# Fitting a minibinder to a replication factor C C-terminal domain-containing protein

How does a small protein grip a surface that is both oily and charged? Covering a hydrophobic side chain usually pays, but covering a carboxylate strips away water that something must replace. Our target, a replication factor C C-terminal domain-containing protein, posed both problems at once, with aromatic rings and methionines lying among acidic residues on its helices and strands.

The target's sequence: MQHDQFVTLVKSACEANTLPEALDILKNCEHEDVAEAAQSLTGQFKLAEIEGEQRIYHVSMQENDEGLEEEYVEWIMNVGDDVIKFVAWFFFDMFDMKQKDVYQAAGRTYQQPKRQ

The starting binder, a helical design of 84 residues: HRRIELFKNPEIVNIFFQVSFEMIREGNEDKEVFIEEFKKLLEKRGLPPLSEEDYEFLYESMLRFRDFIKYDQPKAYEYNLSRR

Modelled complex:
């Protein structure tokens, strides 16, 4: 994917107001590899508002100690007021991109966390 | 190519996060443990085994994801640990 196409796609996805909307933009984009990767996430990632924060969770079915399937919900991240964190994570995890580059493409500021 | 081809399969994505969260909760970074658990879940779901190169790629992806949660999302990291 050319840099201009990447920037256009990231800006488009970040205009979404909700996680499902951002995911739909990625699923339906013209870049086949991006669309297919986004489709693989469908039904596994949930957005929920908890304690005044928007959070992304991964949901899976796992066997418990009794051999019965249970729903496991794992907290991935806080999204905040903007889906940019989800979009940045998507390209970081699925395409091995630096989150800083995704934020820059969206015209947003990224503060890299300190590693302590 | 390889990352994209693997993560297009929702079963692989599901197994990847399941094993990754298990290892994060246990504080385990042993590659052989990751690969063995991944193989077990593939067999359980009736899915074909992956190449050794794919397993190593998935293991490196788990380490990158763990570092993301630990350093970028410390509240999520603590929450997932406290569930043990």

Every structure and binding outcome here came from computational prediction, and none was measured. In each round a script changed the best design so far, which we'll call the incumbent, and only an improvement replaced it.

## The outer helices and the target's strands

We began with E43K/K75D. The binder's E43, in helix 3, had no steady partner, while its K75, in helix 5, lay against the target's W75. Changed this way, the binder was predicted to bind about as strongly, and the incumbent stayed. K43 found no partner either, and D75 still rested on the tryptophan, which suggests that this contact did not depend on a positive charge.

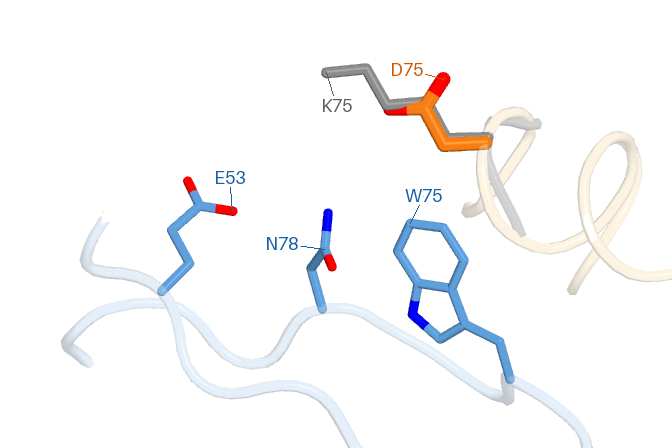
K75D beside the target's E53, W75 and N78, with the old side chain gray, the new one orange and target residues blue. These views use one predicted model apiece and draw its polar contacts as dashes; the text goes by what most predictions agree on, which may be fewer bonds.

Next came K8G/R83D. In helix 1, the binder's K8 formed salt bridges with the target's D33 and E36. In helix 5, its R83 paired with target E74 and hydrogen-bonded to the backbone of V73. In the predictions, this variant came out behind the incumbent. It could not be placed reliably on the target. Removing two positive charges from acidic surroundings was a plausible cause, but the round could not apportion the blame.

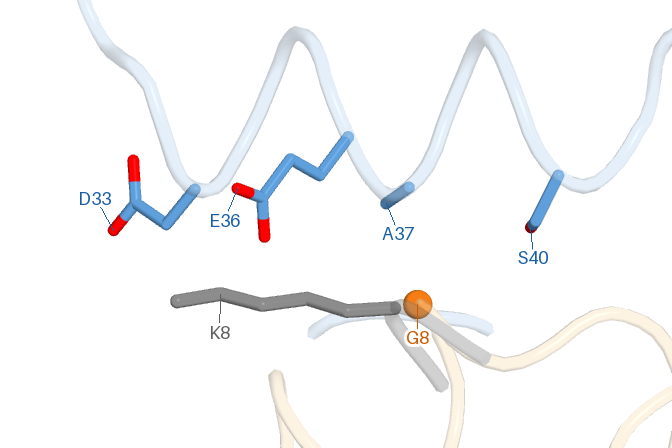
K8G near the target's D33, E36, A37 and S40.

Let's talk about K44R, in helix 3, where the binder's lysine made a salt bridge with target E63. It left predicted binding essentially unchanged and was not kept. The arginine made no lasting contact, so the original bridge probably contributed little.

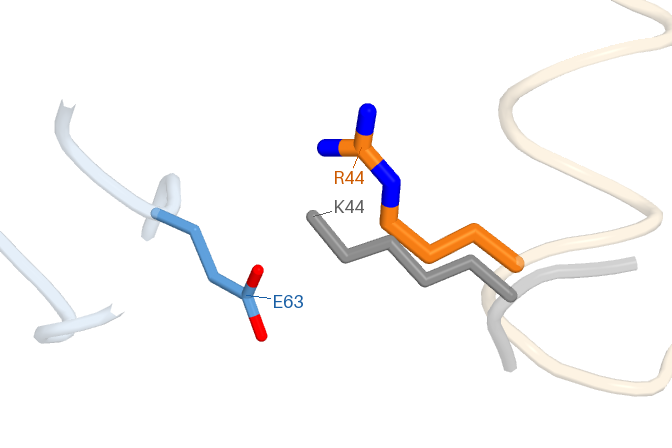
K44R beside the target's E63.

Q18H, in helix 2, replaced a glutamine that leaned on target Q62. With this change, the modelled binder held the target more firmly and became the incumbent. The histidine kept Q62, reached the target's Y72 and hydrogen-bonded to its S60, while the binder's N14 gained contacts with target V59, S60 and Q62. A compact ring that can both pack and hydrogen-bond seemed to suit these partly polar strands.

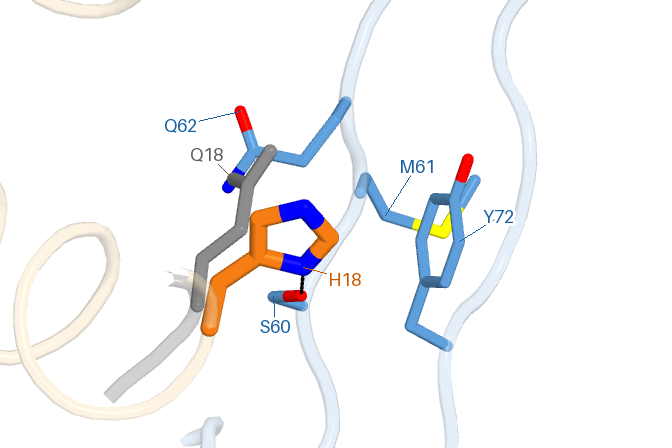
Q18H among the target's S60, M61, Q62 and Y72.

H18Y/D72F exchanged that histidine, with its contacts to target S60, Q62 and Y72, along with a helix 4 aspartate that touched target P113. When the binder carried both changes, its predicted affinity fell steeply, and no dependable bound arrangement emerged. Tyrosine may have been too long for the histidine's place, although the new phenylalanine could equally have been responsible.

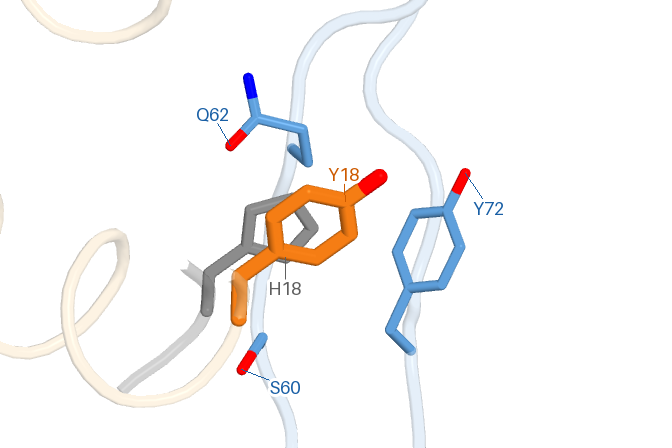
H18Y with the target's S60, Q62 and Y72.

## The target's tail and strand edges

Y71V shortened a helix 4 side chain that lay against R115 in the target's tail. So changed, the binder was expected to bind about as strongly, and the incumbent kept its tyrosine. Valine touched target P113 instead, suggesting that the position had no particular need for an aromatic ring.

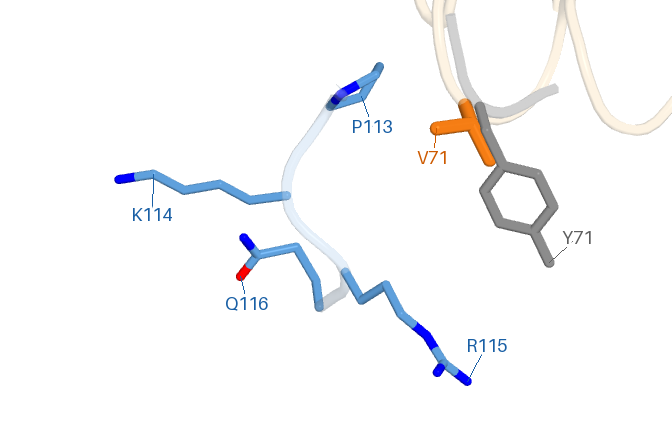
Y71V alongside the target's P113, K114, R115 and Q116.

Back in helix 3, R45A removed an arginine that hydrogen-bonded to target Q62. The computed comparison put it behind the incumbent. Alanine made no steady contact, and the binder's P10 and N14 lost backbone hydrogen bonds to target Q44, although other contacts appeared. The long side chain may have helped to seat the neighbouring helix as well as supplying its own bond.

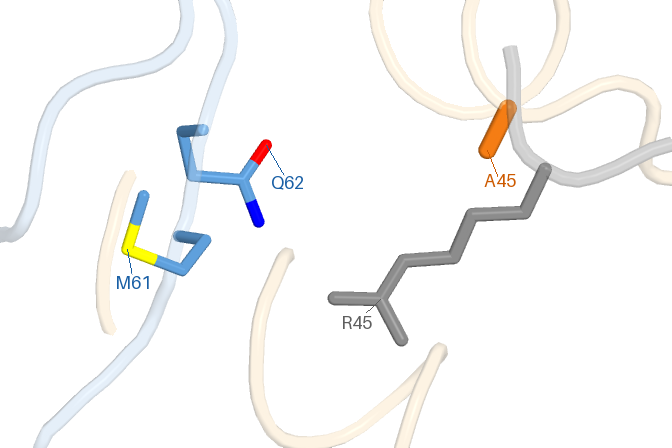
R45A next to the target's M61 and Q62.

A76W put a tryptophan in helix 5, where the binder's alanine touched target W75. What did that do? It hurt predicted binding. The new residue packed against target W75 and I76 and hydrogen-bonded to the W75 backbone, but the binder's R3, V13 and D72 each lost a contact elsewhere. Perhaps making room for so large a ring shifted the whole binder.

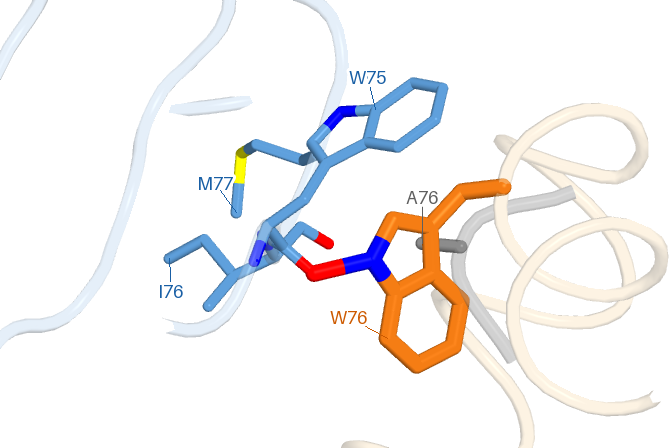
A76W against the target's W75, I76 and M77.

## The acidic helix and the aromatic centre

K8H changed only the lysine that bridged to the target's D33 and E36. With histidine there, the modelled binder held the target less firmly. H8 touched E36 and hydrogen-bonded to it, but both salt bridges were gone. Histidine is shorter than lysine and mostly uncharged at neutral pH, which probably made it a poorer partner for two carboxylates.

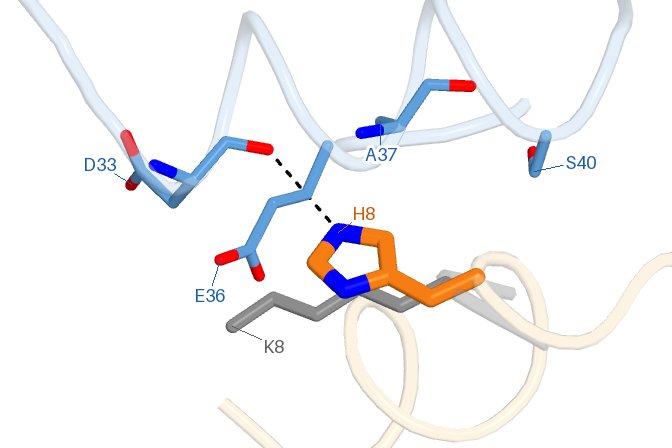
K8H facing the target's D33, E36, A37 and S40.

F17Y added a hydroxyl to a helix 2 ring nestled among the target's F45, H58, W89 and D93. With the binder carrying tyrosine, its predicted affinity held steady, so phenylalanine stayed. Y17 kept the aromatic neighbours, touched target I76 and hydrogen-bonded to D93. That bond may only have repaid the cost of taking the hydroxyl out of water.

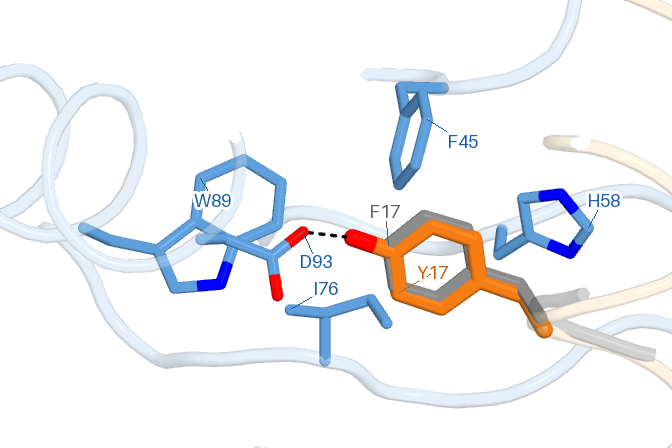
F17Y among the target's F45, H58, I76, W89 and D93.

## Where the target's strands end

K44R/A76V altered two separate patches. By now the binder's K44 hydrogen-bonded to the backbone of target E63, while its A76 still sat on target W75. Changed at both positions, the binder was predicted to bind more strongly, and this became the incumbent. R44 bonded to the backbones of target E63 and N64 and formed a salt bridge with D65. V76 spread across target W75, I76, M77 and N78, plausibly filling space without tryptophan's bulk. K44R alone had been neutral earlier, which pointed toward valine, but that was in a different incumbent.

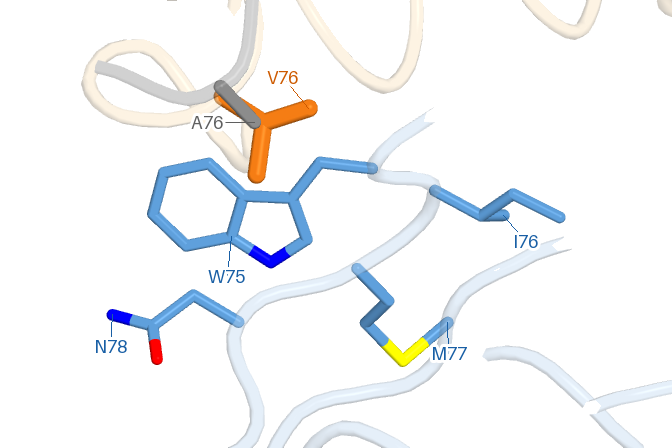
A76V beside the target's W75, I76, M77 and N78.

Q73F lay in the binder's loop before helix 5, where glutamine touched target M77 and N78 and hydrogen-bonded to the N78 backbone. In the predictions it came out far ahead of the incumbent and took its place. Phenylalanine gave up the hydrogen bond and packed against the target's M77, D81 and K85. Methionine and the hydrocarbon stem of lysine both make good neighbours for a ring, so covering them probably paid more than the polar contact had.

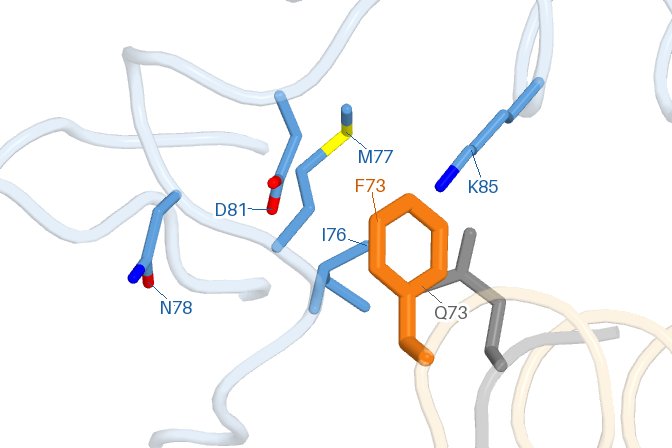
Q73F with the target's I76, M77, N78, D81 and K85.

Now consider R83S, which replaced the binder's arginine paired with target E74. It made no real difference to predicted binding and was not adopted. Serine had no steady partner. The bridge may have been dispensable because it lay near the binder's end, or because the binder's R25 could also pair with E74.

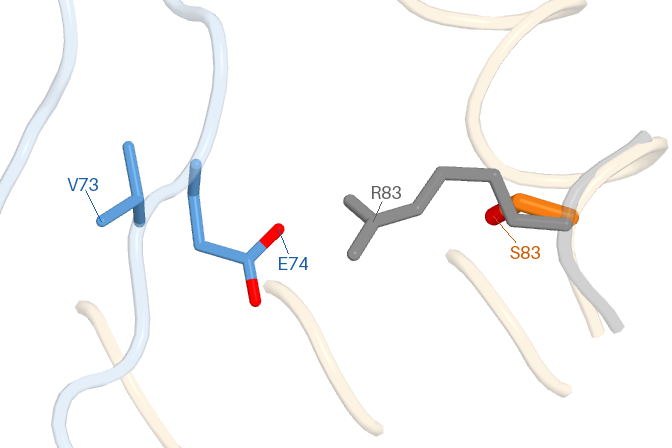
R83S near the target's V73 and E74.

## Helix 1 against the target's helices

K8M put methionine in place of the lysine that both packed against and formed salt bridges with target D33 and E36. With this change, the modelled binder held the target far less firmly. Methionine still touched both acids but could bridge to neither. Because it roughly matches lysine in length, this was our clearest sign that the position depended on charge, in agreement with the histidine result.

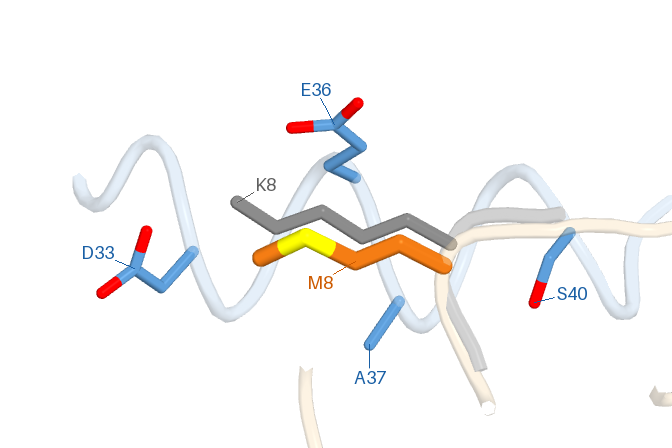
K8M opposite the target's D33, E36, A37 and S40.

One helical turn away, I4L rearranged a side chain that touched the target's D33, M94 and F95. When the binder carried leucine, its computed affinity stayed about level, and isoleucine remained. L4 kept D33 and F95 while letting go of M94, so the exact branching appeared to matter little.

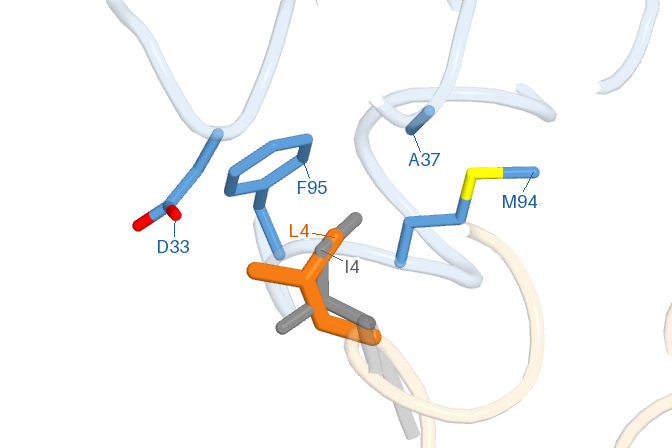
I4L among the target's D33, A37, M94 and F95.

## Helices 3 and 5 along the strands

L41Y/R45K changed two neighbours in helix 3. The binder's L41 rested on target Q62, and its R45 hydrogen-bonded to Q62 and the backbone of M61. This variant was predicted to bind about as strongly, leaving the incumbent in place. Y41 still covered Q62, and K45 kept only the M61 bond. Lysine seemed an adequate stand-in for arginine, at least with tyrosine beside it.

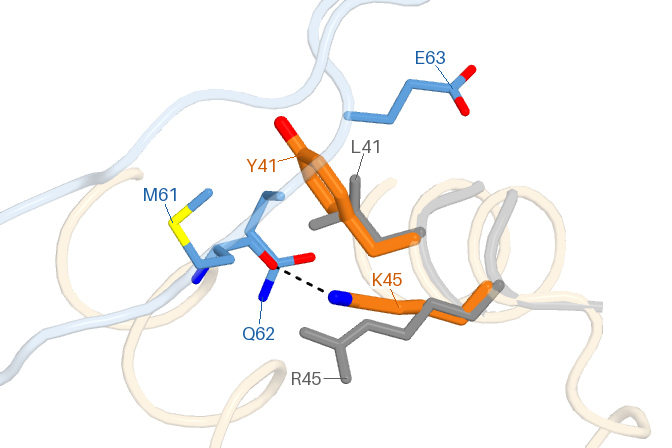
L41Y/R45K along the target's M61, Q62 and E63.

V76A restored the starting alanine where the binder's valine packed against target W75 and I76. The prediction placed it behind the incumbent. Alanine touched the same two residues, and hydrogen bonds even appeared elsewhere, so the contacts did not explain the loss. Still, this round isolated valine's benefit. Taken with the tryptophan result, it suggested a space best filled by a medium-sized side chain.

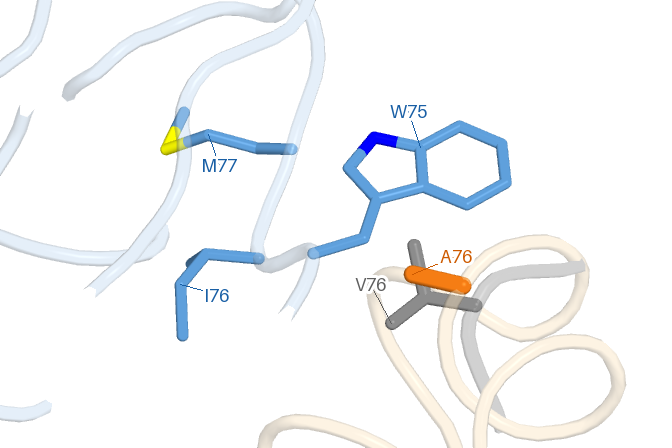
V76A next to the target's W75, I76 and M77.

Let's turn to R45D, which reversed the charge of the arginine bonded to target Q62 and the M61 backbone. It badly hurt predicted binding. Aspartate found no steady partner, and the binder's V13 and N14 lost contacts with target L41, Q44 and Q62. Like alanine, aspartate lacks the reach and hydrogen-bond donors of arginine or lysine. Its negative charge may also have been unwelcome near the target's E63.

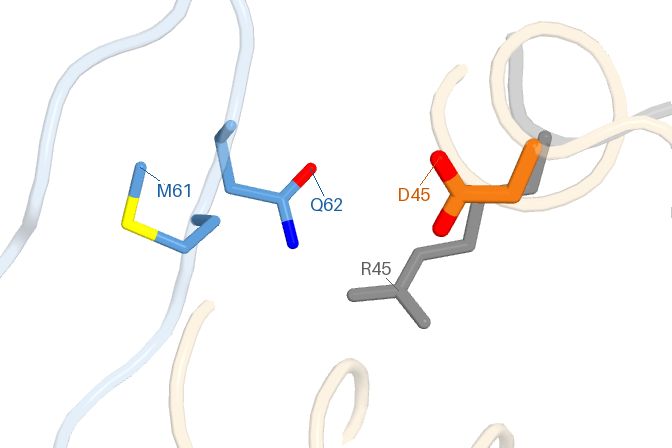
R45D beside the target's M61 and Q62.

## The interface as a whole

The best design carried Q18H/K44R/Q73F/A76V and was predicted to bind far better than the starting one, in a confidently modelled complex.

Its sequence: HRRIELFKNPEIVNIFFHVSFEMIREGNEDKEVFIEEFKKLLERRGLPPLSEEDYEFLYESMLRFRDFIKYDFPKVYEYNLSRR

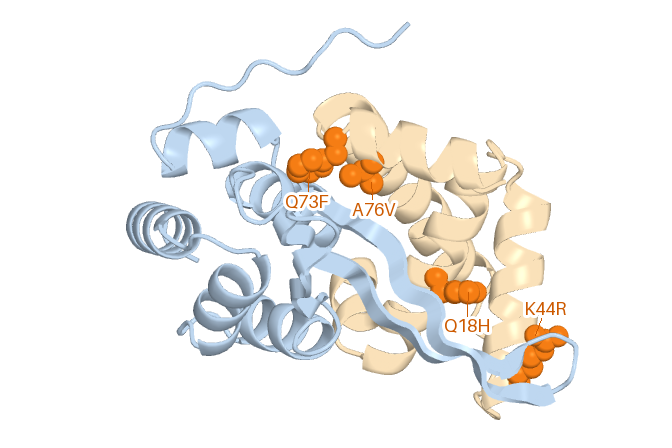
The whole final complex, with the target pale blue, the binder pale orange and the side chains of Q18H/K44R/Q73F/A76V as orange spheres.

So what did this target want from a binder? The predictions favored an aromatic ring at binder position 17, against the target's F45, H58 and W89, with phenylalanine and tyrosine serving alike. They favored histidine at 18 beside target Q62 and Y72, phenylalanine at 73 over target M77 and K85, and valine at 76 on target W75 and I76.

Around that packing, they favored long, positive side chains in two places: lysine at binder position 8, facing target D33 and E36, and arginine or possibly lysine at 45, reaching the target's M61 backbone. Binder positions 4, 43, 71, 75 and 83 each tolerated a substitution, and arginine at 44 never showed a benefit by itself.

The choices to avoid, by these predictions, were an uncharged residue at 8, a short or acidic one at 45, anything as small as alanine or as large as tryptophan at 76, and tyrosine at 18 combined with phenylalanine at 72.